The target is an ABC transporter domain-containing protein from Gammaproteobacteria, possibly just one domain of it.

Target sequence: MDTLITLKNLNFRVDEKIIFEKLSLKIYLNRITEVRGNNGSGKSTLLKLLCEEITSESNTSSNHKNLEISYLGHKNALIEELTFKENFELNSIKIDKSLSEDLGVFSLRNHKINNLSFGEKRKIALLRVFQSSRKIWVLDEPFAGLDETSIEMVKKILFQHLSNQGTIITSNHQEKITESLKIDLGDKNG

Starting minibinder: MKKKIIKELKKALKEEGYYDEDDDDEIEEIVEDFLEHNRGLSYETRFKRLLKIFLFLLKKRKKK

Computed backbone of the complex, before any changes:
């Protein structure tokens, strides 16, 4: 297995709260890695730190230069006043009809984001990642707010990405992802 | 980077006639979300895309 990144004895604080103390882990290419832990255990923080380390040119833990990631946090990062189509146009993305139909959102392309349900917004935000052409996807709770049919479709897309030499790092506490690597953040100081 | 890009963005919007201090909270929020979700881009690319977003949004609001 080829290593994407290695963290050795990472210490991290937000204000005076210790989030991580001497955290060591490895992330491997061409795998799905799940970051697990209770809410407040630092899952989102770790995902963001990994994004910074993966894209840093000063990181010597990987010989893979010019790595690009697609990140989806707990916010959908959609401009609420604009339509689905306008959000994509401003990022120079043409909505993929087939993929957006698979997610059940193609018909919503001319609706303003603020008129959509949480699950619809989440699927549109996921579509931005899926259409990014980037090999590394970092997804914070990607299944949150989705119905069962949408969850299964998202899983299918994740496995298709993996089969196309992609890499996925995700937080997920409820869904089973077959053959994923797991990082458990359990309880720590603070 | 966030503070620098916001400062320059406000300056460019003022030169185009679209800056209003009442938009400061929204500018900060959109910039923060953009930077979080668009990693690995050069400073120039980030600035150009953010300016395009705000000009589109603000021009749309003022259209009569």
């Amino acid at each position: 297995m080829d290593t994407l990144i290695t963290l050795k004895n990472l210490n991290f604080r937000v204000d005076e709260k210790i989030i991580f103390e001497k955290l060591s882990l490895k992330i491997y290419l061409n795998r799905i890695t799940e970051v697990r832990g209770n809410n407040g255990s630092g899952k989102s923080t770790l995902l963001k730190l990994l994004c910074e380390e993966i894209t840093s040119e000063s990181n010597t833990s990987s010989n893979h230069k010019n790595l690009e990631i697609s990140y989806l946090g707990h916010k959908n990062a959609l401009i609420e006043e604009l339509t689905f189509k306008e959000n994509f146009e401003l990022n120079s993305i043409k909505i993929d009809k087939s993929l957006s139909e698979d997610l059940g959102v193609f018909s919503l392309r001319n609706h303003k984001i603020n008129n959509l349900s949480f699950g619809e917004k989440r699927k549109i935000a996921l579509l931005r990642v899926f259409q990014s052409s980037r090999k590394i996807w970092v997804l914070d709770e990607p299944f949150a707010g989705l119905d069962e049919t949408s969850i299964e479709m998202v899983k299918k897309i994740l496995f298709q990405h993996l089969s196309n030499q992609g890499t996925i790092i995700t937080s997920n506490h409820q869904e089973k992802i077959t053959e994923s690597l797991k990082i458990d953040l359990g309880d720590k100081n603070g | 980077m966030k503070k620098k890009i916001i400062k320059e963005l406000k300056k460019a919007l003022k030169e185009e006639g679209y800056y209003d201090e009442d938009d400061d909270d929204e500018i900060e929020e959109i910039v923060e979300d953009f930077l979080e979700h668009n990693r690995g881009l050069s400073y120039e690319t980030r600035f150009k895309r953010l300016l395009k977003i705000f000009l589109f949004l603000l021009k749309k609001r003022k259209k009569k």

All structures here are computer models, and every effect on binding is a prediction made from them, not a measurement.

The first mutant, Asp33→Tyr in the binder's second helix, is predicted to be strongly deleterious. Asp33 forms a salt bridge with the target's Lys75 and rests against its Ala77. With tyrosine there, the binder cannot be placed reliably, so there are no new contacts to read. Losing the charge pair and forcing a ring into a small residue's space are both plausible causes. The starting design stays as the reference, the best design so far.

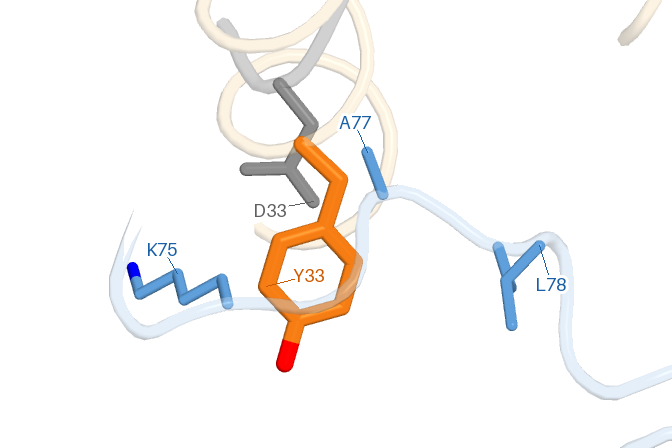
Asp33→Tyr beside target Lys75, Ala77 and Leu78, with the old side chain gray, the new one orange and target residues blue. In every panel, a dashed line is a polar contact in that particular model; the discussion ignores those that don't recur across predictions.

With Phe56→Tyr in the third helix, the modelled interface improves. The phenylalanine lies against the target's Leu82, Glu86 and Leu90. Tyrosine keeps all of that and adds a hydrogen bond to Glu86. The gain probably comes from the hydroxyl, which suits a greasy patch with a carboxylate at its edge. This mutant becomes the reference.

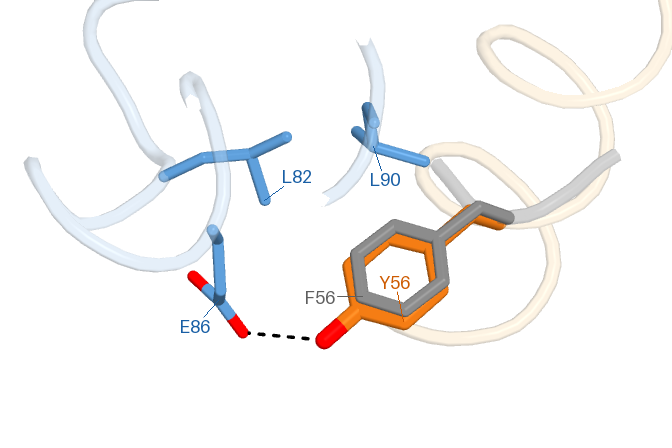
Phe56→Tyr with target Leu82, Glu86 and Leu90.

Glu29→Phe, in the second helix, makes the modelled interface deteriorate sharply. The glutamate only grazes the target's Lys75, and the phenylalanine finds no lasting partner. The whole binder shifts, and its Asp33 loses both Lys75 and Ala77. Binder His37 now meets Lys75, while Arg39 ends up against the target's like-charged Lys48. A repulsion between binder Glu26 and target Glu81 disappears, evidently without compensating. Even a peripheral residue, it seems, can help set the pose. The substitution is dropped.

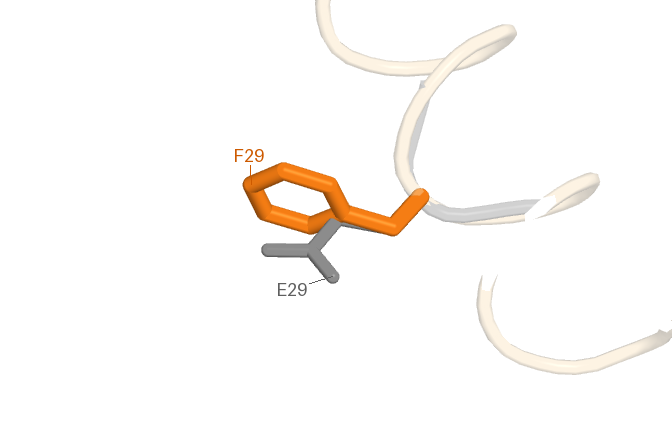
Glu29→Phe, with the old binder laid onto the new pose and no target residue near enough to draw.

Arg46→Tyr and Lys63→Ala, made together in the third helix, are predicted to be beneficial. Neither position holds a steady contact with the target before or after. The only new feature is that binder Lys64 comes near target Lys112, a like-charge pairing that should hardly help. The contacts therefore don't explain the gain, and neither substitution can be credited alone. Both are carried into the new reference.

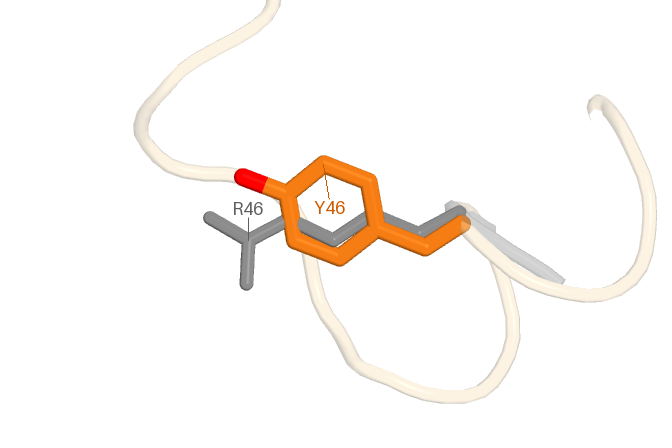
Arg46→Tyr, with no target residue close enough to be shown.

Glu36→Leu in the second helix comes out neutral in the prediction. The glutamate pairs with the target's Lys48 and leans on its Tyr71; leucine keeps only the Tyr71 contact. That suggests the salt bridge is worth little, as is common where water competes for the charges, or that hydrophobic contact makes up for it. The reference keeps Glu36.

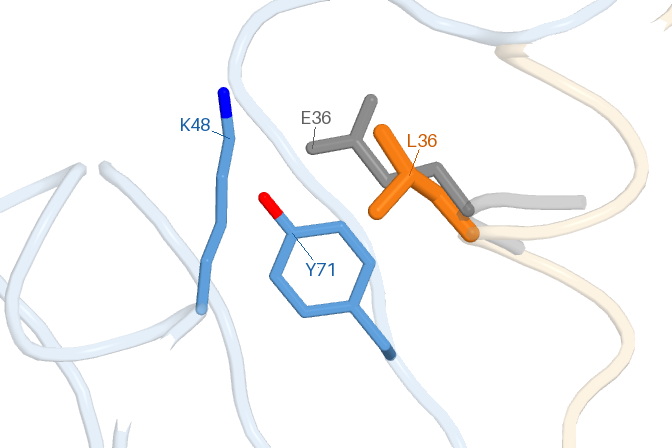
Glu36→Leu with target Lys48 and Tyr71.

For Arg61→Gln, in the third helix, the predicted effect is strongly deleterious. Arg61 lies along the target's Glu81 and forms a salt bridge with it, whereas the shorter, uncharged glutamine makes no stable contact. Binder Leu57 also loses touch with Glu81, and the backbone of binder Arg39 loses a hydrogen bond to target Arg134. The arginine at 61 appears to hold more in place than its own charge pair, and it stays.

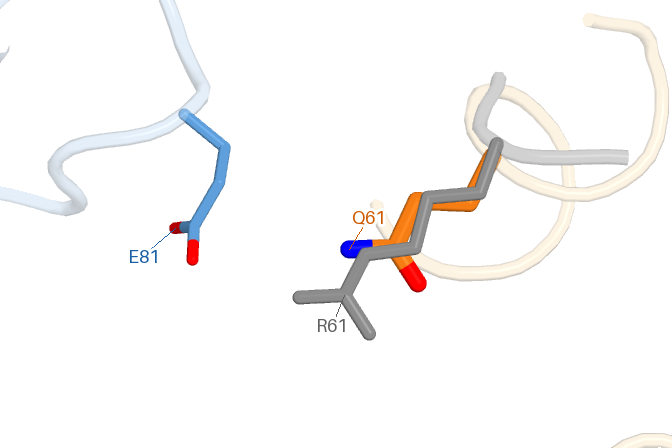
Arg61→Gln beside target Glu81.

Arg61→Lys is predicted to be deleterious, though less severely than glutamine. Lysine keeps the positive charge but only brushes the target's Glu81, without the salt bridge. Charge alone is apparently not enough. Arginine reaches farther, and its flat guanidinium group can engage both oxygens of a carboxylate. The reference is unchanged.

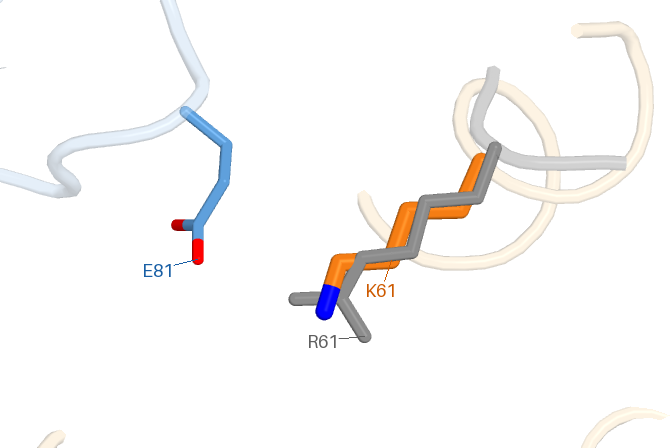
Arg61→Lys beside target Glu81.

When Glu29→Met is combined with Arg61→Asp, the modelled interface deteriorates badly. Methionine gives up the light touch on the target's Lys75, and aspartate has no steady partner in place of the Glu81 salt bridge. Binder Leu57 again comes away from Glu81, and binder Lys64 moves away from target Lys112. An acid facing an acid is the obvious suspect, given the other results at 61, but this mutant cannot separate the substitutions. Neither is kept.

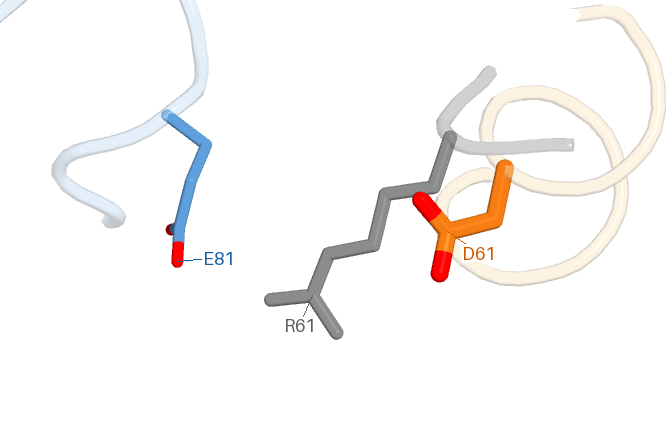
Arg61→Asp beside target Glu81.

The pair Arg39→Asn and Leu57→Ser is predicted to be highly deleterious. In the reference, Arg39 sits in the loop between the second and third helices, where it touches the target's Cys51, forms a salt bridge with Glu52 and hydrogen-bonds to Arg134 through its backbone. Leu57, in the third helix, covers the target's Ile79, Glu81 and Leu82. The mutant yields no trustworthy binding arrangement. Small polar side chains probably strip packing from both sites, though the blame cannot be divided. Both are discarded.

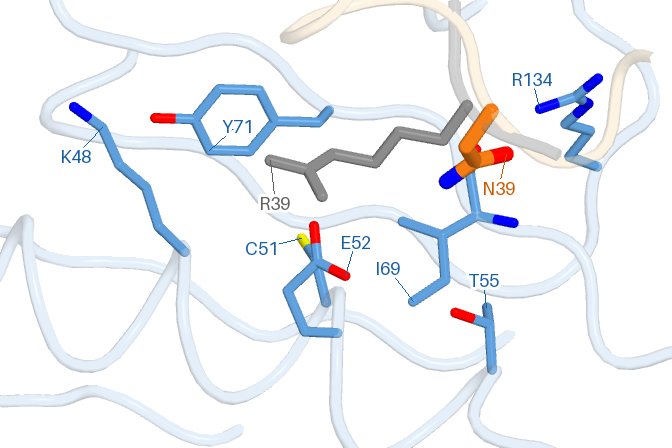
Arg39→Asn, with the mutant laid onto the earlier design's pose, among target Lys48, Cys51, Glu52, Thr55, Ile69, Tyr71 and Arg134.

His37→Ala, at the end of the second helix, is predicted to be beneficial. The histidine contacts the target's Tyr71, Leu72 and Ala77 and hydrogen-bonds to the backbone of Gly73 and Lys75. Alanine gives these up, but its backbone now hydrogen-bonds to that of Tyr71, in a target strand. Binder Arg39 trades its bond to Arg134 for a backbone pairing with target Ile69, and binder Asn38 settles against Arg134 with a hydrogen bond of its own.

The likely explanation is that removing the ring lets the binder's main chain approach the strand's edge. A side chain with many contacts can still obstruct a better fit. This mutant is the new reference.

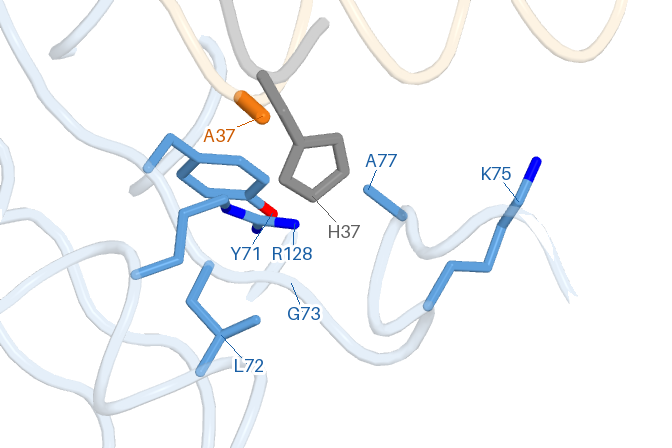
His37→Ala with target Tyr71, Leu72, Gly73, Lys75, Ala77 and Arg128.

Leu41→Lys, in the same loop as Arg39, causes a large deterioration of the modelled interface. Leucine rests on the target's Glu68, so a lysine might be expected to pair with that acid. Instead it sits near the target's positive Arg134. The backbone bonds from binder Ala37 to Tyr71 and from binder Arg39 to Ile69 are lost, as is the packing of binder Asn38 against Arg134. Repulsion may be prying the loop away. Leu41 is retained.

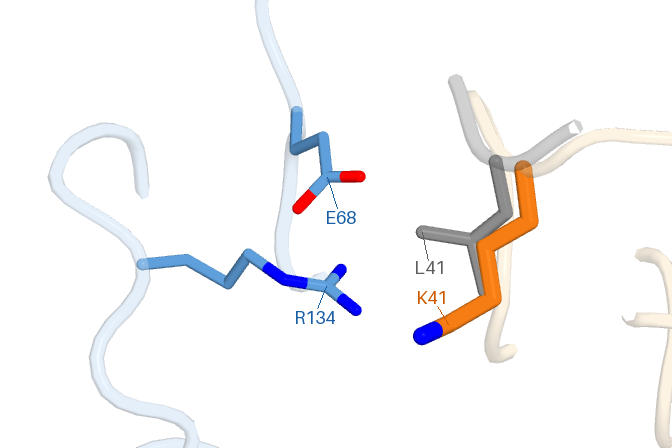
Leu41→Lys with target Glu68 and Arg134.

Leu35→Ile in the second helix is predicted to be neutral. Neither side chain has a persistent contact with the target, and the binder seems to tolerate this swap between similar hydrophobic residues. The reference stays as it is.

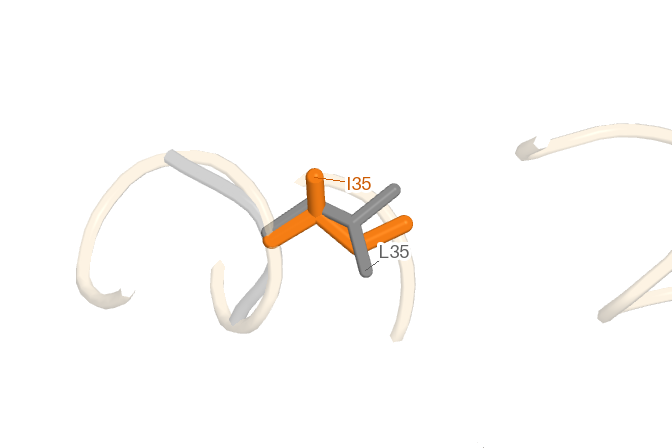
Leu35→Ile, with no target residue within drawing range.

Glu36→Asp leaves the modelled interface about as good as before. In the current reference, Glu36 touches the target's Tyr71 but no longer pairs with its Lys48. Aspartate keeps the former and restores the salt bridge. Since neither removing that bridge with leucine nor regaining it here matters much, it looks dispensable. The substitution is not adopted.

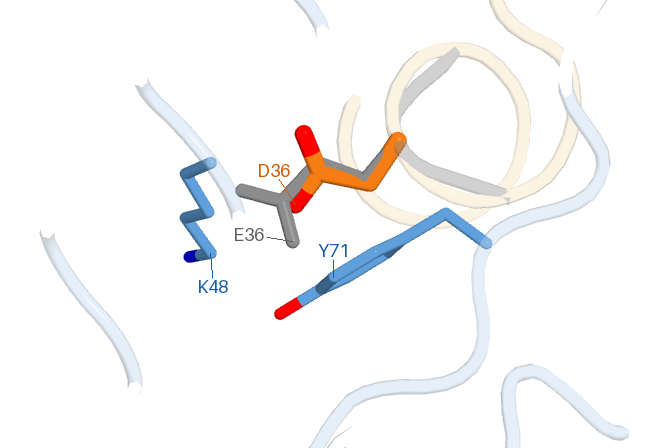
Glu36→Asp with target Lys48 and Tyr71.

Arg39→Val has a strongly deleterious predicted effect. By now Arg39 lies against the target's Cys51 and Ile69 and pairs with the Ile69 backbone. Valine keeps the backbone bond and Cys51, but exchanges the packing against Ile69 for Thr55. That modest change doesn't fully explain so large a loss. Arginine's length, or its charge near the target's Glu52, may matter, which would also fit the mutant containing Asn39. Arginine stays.

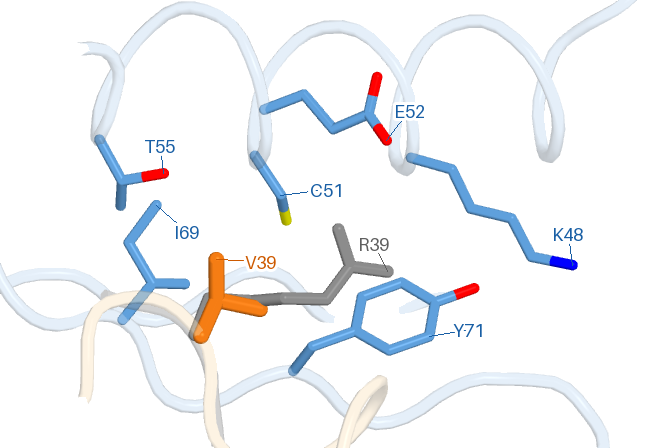
Arg39→Val among target Lys48, Cys51, Glu52, Thr55, Ile69 and Tyr71.

With Leu41→Tyr, the modelled interface deteriorates. Tyrosine keeps leucine's contact with the target's Glu68 and also reaches Arg134, touching it and forming a hydrogen bond. The added contacts don't account for the outcome. Both tyrosine and lysine extend toward Arg134, so perhaps this spot is better served by a compact nonpolar residue that leaves that arginine to binder Asn38. The reference keeps leucine.

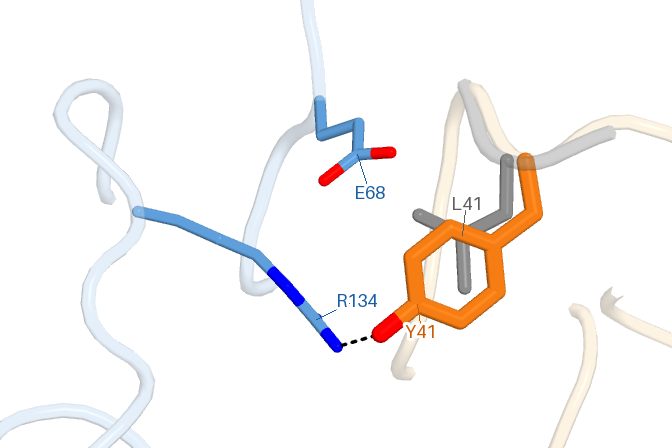
Leu41→Tyr with target Glu68 and Arg134.

The best design overall is thus the His37→Ala mutant, which also carries Arg46→Tyr, Phe56→Tyr and Lys63→Ala. Its interface is modelled with confidence and is predicted to be far better than the starting one.

Final minibinder: MKKKIIKELKKALKEEGYYDEDDDDEIEEIVEDFLEANRGLSYETYFKRLLKIFLYLLKKRKAK

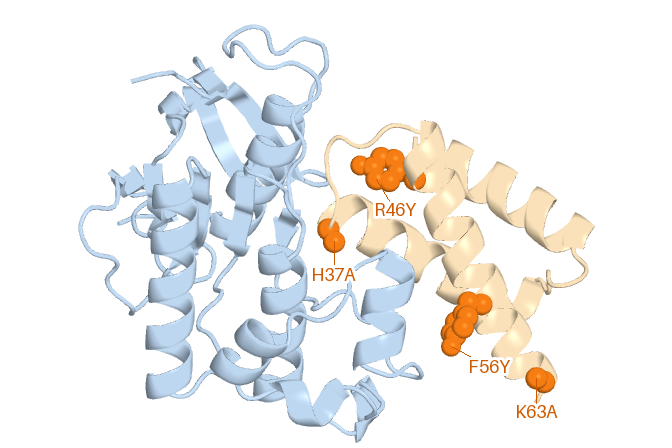
The final complex, with the target pale blue, the binder pale orange and the side chains that differ from the start as orange spheres.

For this target, the predictions favor a third helix that covers the target's Leu82 and Leu90, with tyrosine at binder position 56 to bond to Glu86 and arginine at 61 to hold Glu81. Binder Lys52, Ile53, Leu57 and Lys60 complete that face, though none was tested alone. In the second helix they favor keeping Asp33 opposite the target's Lys75, with Glu29 nearby. A small residue at 37 appears to let the binder's backbone pair with target Ile69 and Tyr71, supported in the loop by Asn38, a long Arg39 and a nonpolar Leu41.

Binder positions 35 and 36 tolerate the swaps tried. The predictions argue against aromatic rings at 29 and 33, a short side chain at 39, lysine or tyrosine at 41, and trading away the arginine at 61, even for lysine.